# Designing a minibinder for a DUF111 domain-containing protein

The target is a DUF111 domain-containing protein from Eggerthellales.

Target sequence: MVLSFDFTENATRGQIFDTLFNAMDEAQHKRFYEIIERAEVPEKHHHDIGEINKTIDALDAPDQVKNDLRSVYAILAAAEAKVHGCDVSQTHFHEVGKAGGIRNALAICAEFYVLAPEEVVATPIQPGEGEIECAHGVLSLPAPATAAILEGMPLAEPRMGGERCTPTSAALIKHFVKSFKE

Starting binder sequence: MKPLEELTYAERNMYLILKFLFGREFAEKVVDKAIELGVDPASVIKGDGNDMYRNSLRVLRRN

Predicted starting complex, target first:
């Protein structure tokens, strides 16, 4: 099948999850649950790409799910390194190193694995507009890491307020989406 | 919480996703309350984990 995403208004993890989940039938949902039930993510904060990869290596999940998850986090690590002007091995994860974030990304990778689309296409990506308040003050959208990941990818007109694409969702899109259509 | 085989398909989806994301005890509480209140399970598990957590808290806080 050809899986299509509409990112014209939102390009969030939630939209990605929902699109995949709703495209699966009951047998596919059952296989999805069998995968995530076994894939236990430790409750800890992962500070760098090395700790993430150790957690992924230890997961009881299909190799393809683990490989996709590694690729997503490699994209995130590269973007953080670019934003901070350092080597990928020296990057530090603050937000995306949390177990909850890893579980969300793992679930999406498992959904892609079970659905097994022949082709993944999307509209141009809504980057969002405006500012958000974070621990370091006011941040313009898209966030620097998000902007770095989206570089070279087609963007929708920034007309939707708020964070419509995050670093993690951008990394998922970059890894899984093969082509973009209007 | 009643046994999995007694849950509807939608209720089971809610339980299994919430259990994966937030642990068994949290999932059981939310499922029990959602069934009691007649909350649509699909509305609880809409979005990402942050959305689902917020949706779940909204269910737990209702009377």
């Amino acid at each position: 099948m050809v899986l299509s995403f509409d990112f014209t208004e939102n390009a969030t993890r939630g939209q990605i999850f929902d699109t995949l989940f709703n495209a699966m039938d009951e047998a596919q949902h059952k296989r999805f649950y069998e995968i995530i039930e076994r894939a236990e993510v430790p409750e800890k904060h992962h500070h760098d790409i090395g700790e993430i990869n150790k957690t992924i290596d230890a997961l009881d999940a299909p190799d393809q799910v683990k490989n996709d998850l590694r690729s997503v986090y490699a994209i995130l690590a590269a973007a953080e390194a670019k934003v901070h002007g350092c080597d990928v091995s020296q990057t530090h994860f603050h937000e995306v190193g949390k177990a909850g974030g890893i579980r969300n990304a793992l679930a999406i990778c498992a959904e892609f694995y079970v659905l097994a689309p022949e082709e993944v296409v999307a509209t141009p990506i809504q980057p969002g507009e405006g500012e958000i308040e974070c621990a370091h003050g006011v941040l313009s959208l898209p966030a620097p890491a998000t902007a770095a990941i989206l570089e070279g990818m087609p963007l929708a007109e920034p007309r939707m307020g708020g964070e419509r694409c995050t670093p993690t969702s951008a990394a998922l899109i970059k890894h899984f989406v093969k082509s973009f259509k209007e | 919480m009643k046994p999995l085989e007694e849950l509807t398909y939608a209720e089971r989806n809610m339980y299994l996703i919430l259990k994966f994301l937030f642990g068994r005890e949290f999932a059981e509480k939310v499922v029990d309350k959602a069934i009691e209140l007649g909350v649509d399970p699909a509305s609880v598990i809409k979005g990402d984990g942050n959305d689902m957590y917020r949706n779940s808290l909204r269910v737990l806080r209702r009377n």

All structures and binding outcomes here come from computation, and none has been measured.

## Helix 1 and the loop

Tyr9, in the binder's helix 1, rests against the target's Glu26 and His29 and hydrogen-bonds to the histidine. What does p.Tyr9Glu do?

Prediction: The variant ranks higher and becomes the reference. Glu9 sits near the like-charged Glu26, which hardly explains the gain, but neighbouring contacts shift. Binder Ile17 trades the target's Phe21 for Phe17 and Phe32, and binder Leu16 reaches Glu37. Binder Asn13 loses the target's Phe21 and its hydrogen bond to Tyr33. The helix may be settling into a better position.

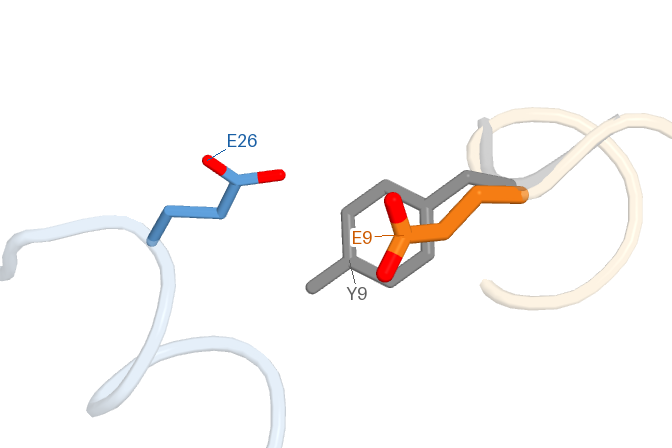
Overlay of p.Tyr9Glu near target Glu26, with the old side chain gray, the new one orange and target residues blue. Only one of the repeated predictions is pictured each time, with dashes for its possible hydrogen bonds; only those that persist from model to model count as bonds in the text.

Lys46, in the binder's loop, only grazes the target's Asp18. How does p.Lys46Arg fare?

Prediction: Predicted affinity falls sharply, so Lys46 stays. Arg46 finds no lasting partner, and binder Phe20 loses the target's Ala39. These small differences do not explain so large a drop.

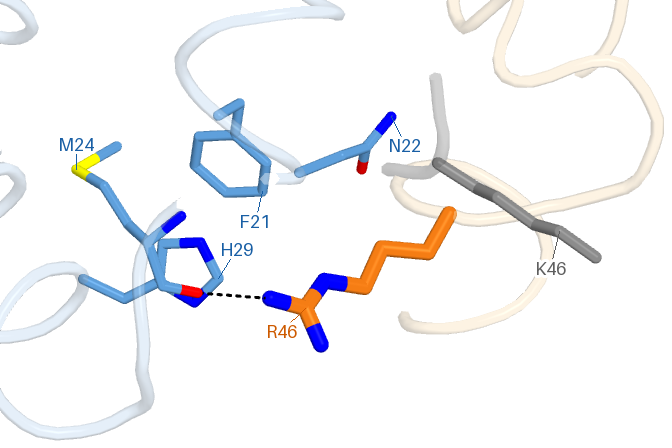
Overlay of p.Lys46Arg with target Phe21, Asn22, Met24 and His29.

Binder Ile17, in helix 1, nestles against the target's Phe17, Phe32 and Tyr33. What follows from p.Ile17Tyr?

Prediction: The change is predicted to be very harmful and is dropped. The binder can no longer be placed reliably. A bulky ring with a polar hydroxyl probably fits this greasy patch poorly.

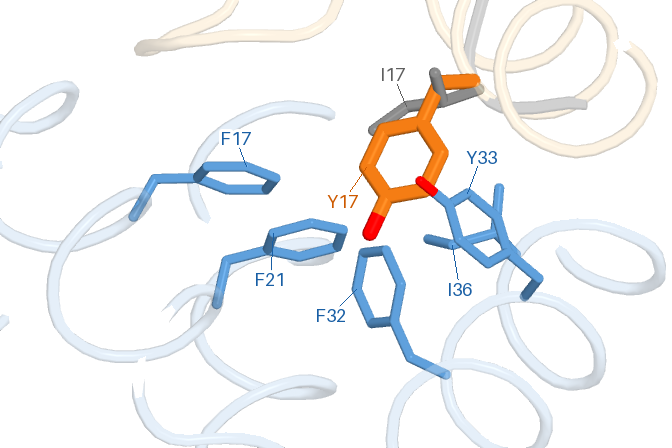
The p.Ile17Tyr variant laid onto the earlier pose, with target Phe17, Phe32 and Tyr33.

With Ile17 still against those three rings, what about p.Ile17Val?

Prediction: This variant ranks far lower, again without a dependable binding pose, and Ile17 remains. Valine is one carbon smaller and may be too short to fill the patch.

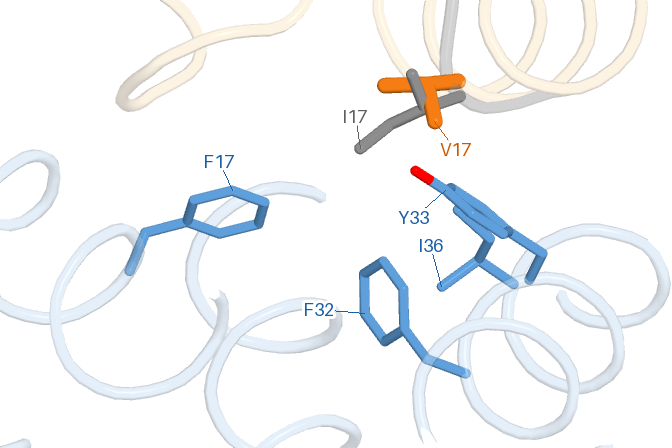
The p.Ile17Val change beside target Phe17, Phe32, Tyr33 and Ile36.

## Helix 3 and the nearby part of helix 1

Asn50, in the binder's helix 3, just brushes the target's Arg13. What is the effect of p.Asn50Glu?

Prediction: The variant is expected to be a stronger binder and takes over as the reference. Glu50 makes only glancing contact with the target's Arg13 and Ala99, and binder Leu21 loses a backbone hydrogen bond to Arg103. Attraction to the arginine's positive charge is a plausible reason for the gain.

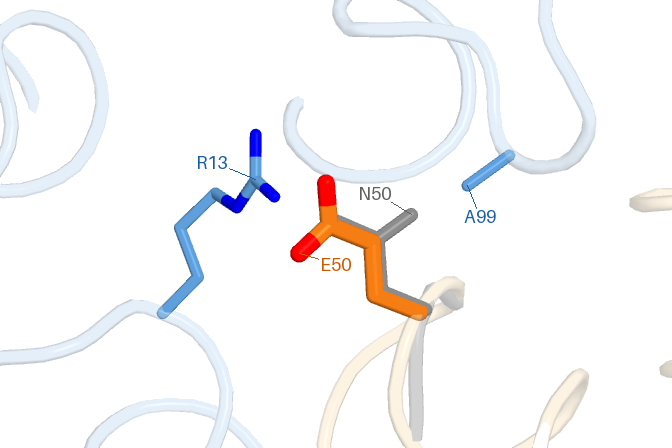
The p.Asn50Glu change beside target Arg13 and Ala99.

Binder Met52, also in helix 3, lies against the target's Phe17. How does p.Met52Gln compare?

Prediction: Predicted affinity falls steeply, and Met52 is kept. No reliable pose emerges. Glutamine is similar in length, but its polar amide is probably a poor replacement for methionine's nonpolar tip beside an aromatic ring.

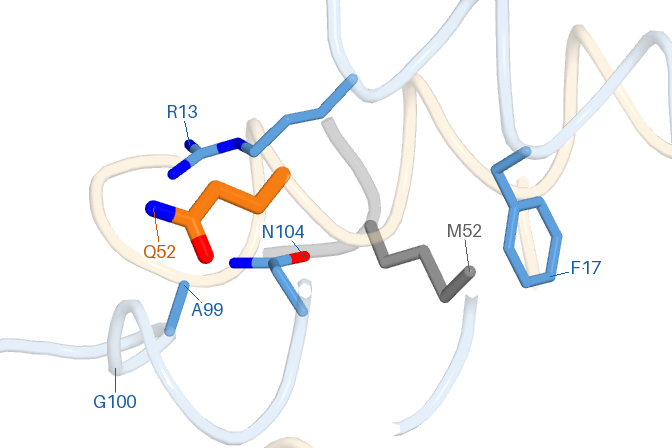
The p.Met52Gln variant laid onto the earlier pose, with target Arg13, Phe17 and Asn104.

Binder Leu21, in helix 1, leans on the target's Arg103. What happens with p.Leu21Phe?

Prediction: The change is predicted to be helpful and joins the reference. The new ring touches both Arg103 and Asn104 of the target. Its flat face likely covers this stretch of helix better than a branched leucine does.

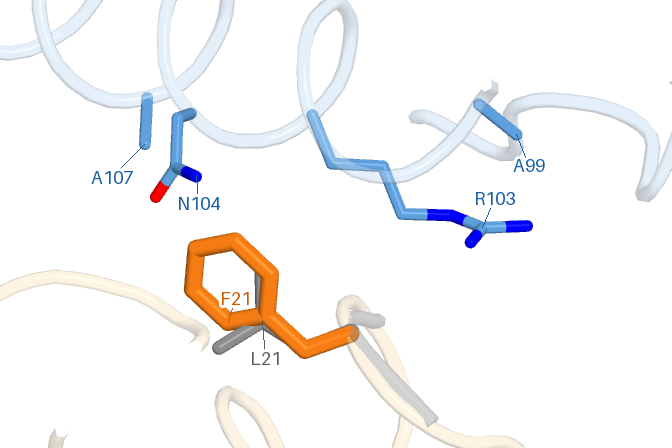
The p.Leu21Phe change beside target Ala99, Arg103, Asn104 and Ala107.

In this reference, binder Ile17 still meets the target's Phe17, Phe32 and Tyr33. Where does p.Ile17Phe rank?

Prediction: It ranks lower and is not kept. The ring holds all three contacts and adds the target's Ile36 and Ala107. Binder Phe21, Phe22 and Glu50 also reach the target's Ala99, Lys98 and Gly97, respectively. More contact need not mean a better fit, and the ring may crowd the patch.

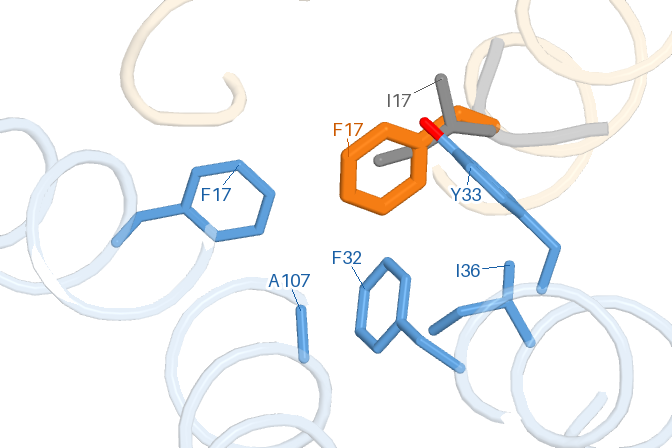
The p.Ile17Phe change among target Phe17, Phe32, Tyr33, Ile36 and Ala107.

## Where the loop meets helix 3

Binder Gly49, in helix 3, forms a backbone hydrogen bond with the target's Asn104. What does p.Gly49Leu do?

Prediction: A much weaker binder is expected, so the glycine stays. Leu49 presses against the target's Gly14, and the hydrogen bond disappears. The added side chain probably prevents the backbone from approaching closely.

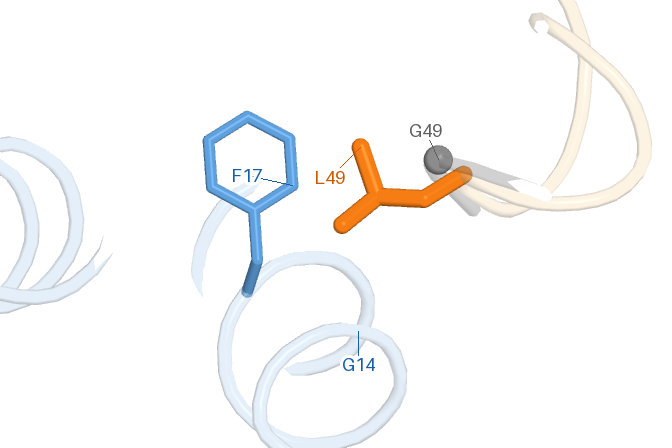
Overlay of p.Gly49Leu with target Gly14 and Phe17.

Gly47, in the binder's loop, has a backbone hydrogen bond with the target's Asp18. How does p.Gly47Tyr fare?

Prediction: It ranks far below the reference and is discarded. Tyr47 preserves the bond and lies against the target's Gly14 and Asp18, while binder Asp48 loses Gly14. The loop may need a backbone shape that glycine adopts more easily, though the contacts alone do not settle this.

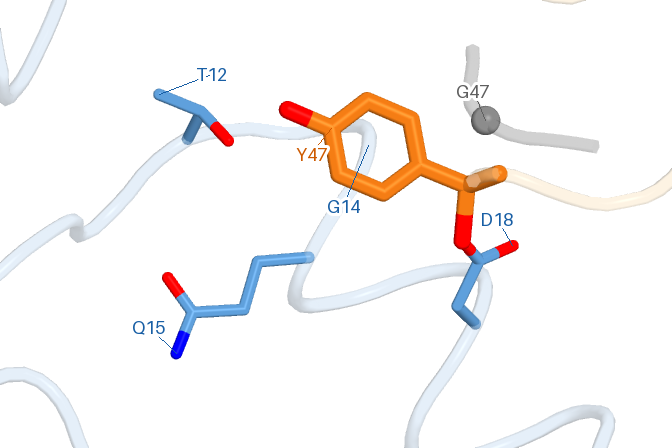
The p.Gly47Tyr change beside target Thr12, Gly14, Gln15 and Asp18.

## The contact face of helix 1

Binder Phe21 covers the target's Arg103 and Asn104. What is the effect of p.Phe21His?

Prediction: The change is predicted to be harmless but brings no clear gain, so the reference stands. His21 keeps both contacts and forms a backbone hydrogen bond with Arg103. A smaller, more polar ring seems to serve about as well here.

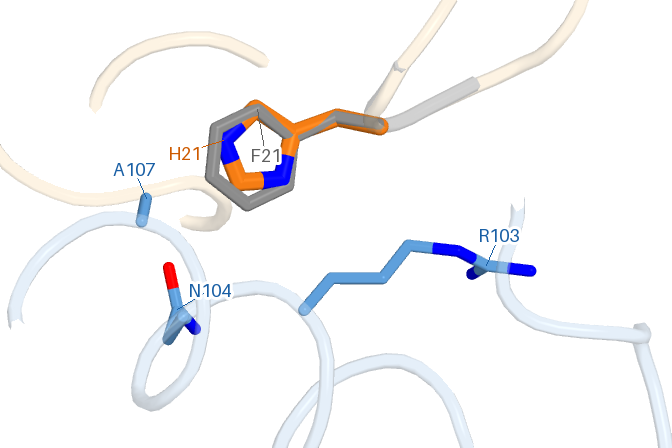
The p.Phe21His change beside target Arg103, Asn104 and Ala107.

Binder Ile17 remains against the target's Phe17, Phe32 and Tyr33. How does p.Ile17Leu compare?

Prediction: Predicted affinity is essentially unchanged, and Ile17 is retained. Leu17 touches the target's Phe32 and Tyr33 but loses Phe17. Binder Phe21, Phe22 and Glu50 gain the same contacts as with p.Ile17Phe. Matching isoleucine's size and nonpolar character probably matters more than matching its branching.

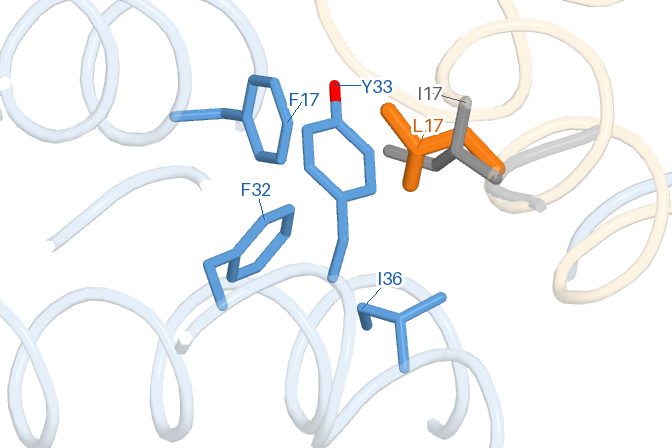
The p.Ile17Leu change among target Phe17, Phe32, Tyr33 and Ile36.

The reference has acquired Glu50 and Phe21 since valine was tried against those three target rings. What does p.Ile17Val do in this setting?

Prediction: Predicted affinity falls again, though less steeply, and the change is dropped. Val17 reaches only the target's Tyr33, which supports the idea that it underfills the patch.

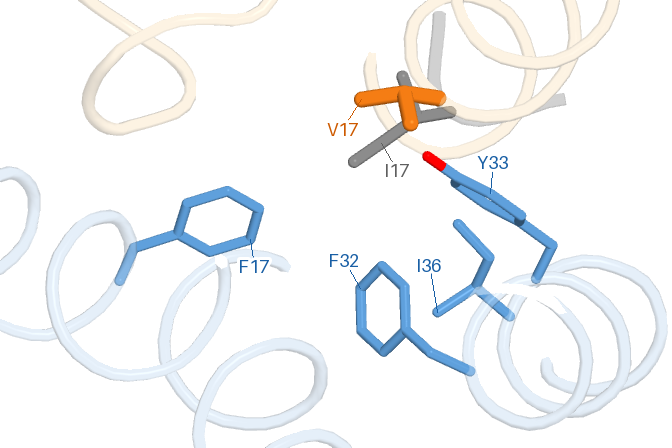
The p.Ile17Val change with target Phe17, Phe32, Tyr33 and Ile36.

With binder Phe21 still lying over the target's Arg103 and Asn104, what follows from p.Phe21Tyr?

Prediction: The variant ranks about level with the reference and does not replace it. Tyr21 keeps both contacts, adding a hydrogen bond to Asn104 and a backbone one to Arg103. As with histidine, the ring itself appears to matter more than extra polar bonds.

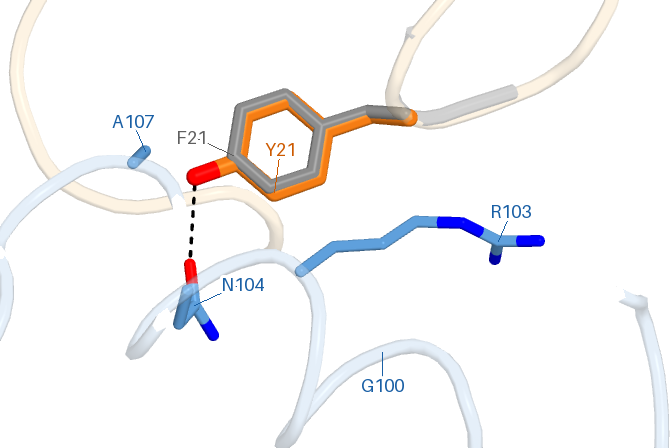
The p.Phe21Tyr change beside target Gly100, Arg103, Asn104 and Ala107.

Binder Leu16 touches the target's Tyr33 and Glu37. What happens with p.Leu16Phe?

Prediction: The change is predicted to be neutral, and Leu16 stays. Phe16 keeps the same partners. Binder Glu9 gains the target's Glu26, and binder Asn13 and Ile17 gain the target's Phe21. However, Ile17 loses the target's Phe17 and Tyr33, and binder Asp48 loses Gly14. These gains and losses may cancel.

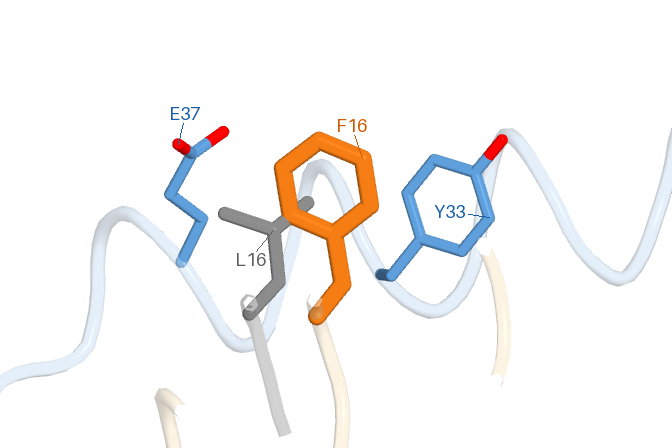
The p.Leu16Phe change beside target Tyr33 and Glu37.

Binder Asn13 rests against the target's Tyr33. Where does p.Asn13Ile rank?

Prediction: It ranks lower, so Asn13 is kept. Ile13 still touches Tyr33. Binder Glu9 gains the target's Glu26, and binder Ile17 and Ile45 gain the target's Phe21. Meanwhile Ile17 loses the target's Phe17, and binder Phe20 loses its backbone hydrogen bond to Arg103. The branched side chain may nudge the helix out of its preferred position.

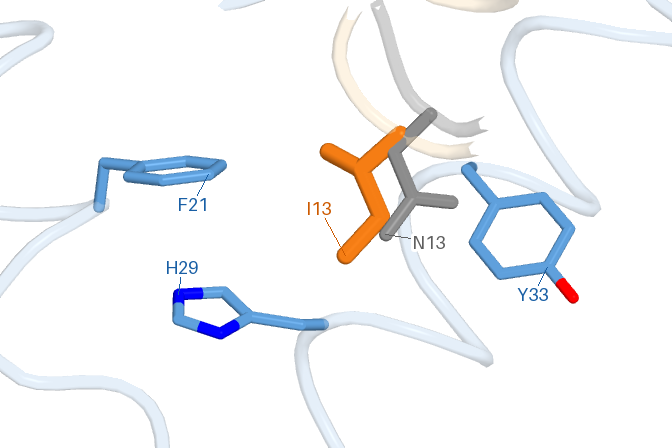
The p.Asn13Ile change beside target Phe21, His29 and Tyr33.

## The interface as a whole

The best design combines p.Tyr9Glu, p.Asn50Glu and p.Leu21Phe. It ranks far higher than the starting binder, and its interface is modelled with confidence.

Final binder sequence: MKPLEELTEAERNMYLILKFFFGREFAEKVVDKAIELGVDPASVIKGDGEDMYRNSLRVLRRN

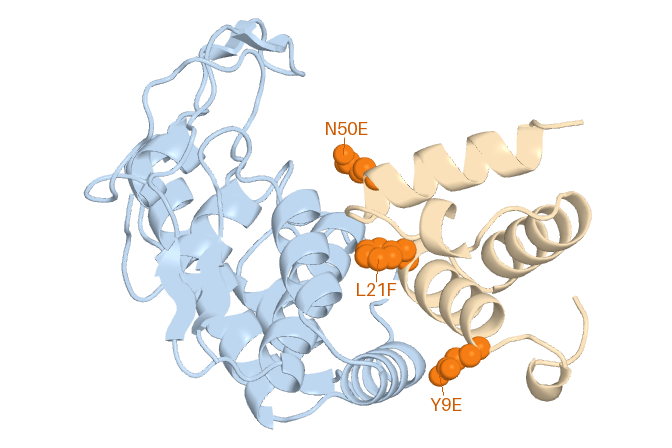
The final complex, with the target pale blue, the binder pale orange and the side chains that differ from the start as orange spheres.

The predictions favor a nonpolar core built on helix 1. Binder position 17 needs a medium aliphatic side chain, isoleucine or leucine, for the patch formed by the target's Phe17, Phe32 and Tyr33. Valine and aromatic rings are best avoided there. Position 21 favors a ring over the target's Arg103 and Asn104, with phenylalanine, histidine and tyrosine about equal. Position 16 accepts leucine or phenylalanine, and position 13 prefers asparagine to isoleucine. Binder Phe20, never varied, spans the target's Ile36, Ala39, Arg103 and Leu106.

Around the loop and helix 3, the predictions favor keeping Gly47 and Gly49, whose backbones bond to the target's Asp18 and Asn104, and nonpolar Met52 against the target's Phe17. Bulk at either glycine, glutamine at 52 and arginine in place of Lys46 are all strongly disfavored.

Charged residues complete the interface. In the final model, binder Asp48 and Glu50 form salt bridges with the target's Arg13, and binder Arg12 pairs with Glu37. Glutamate is also favored over tyrosine at binder position 9, probably for an indirect effect on how helix 1 sits.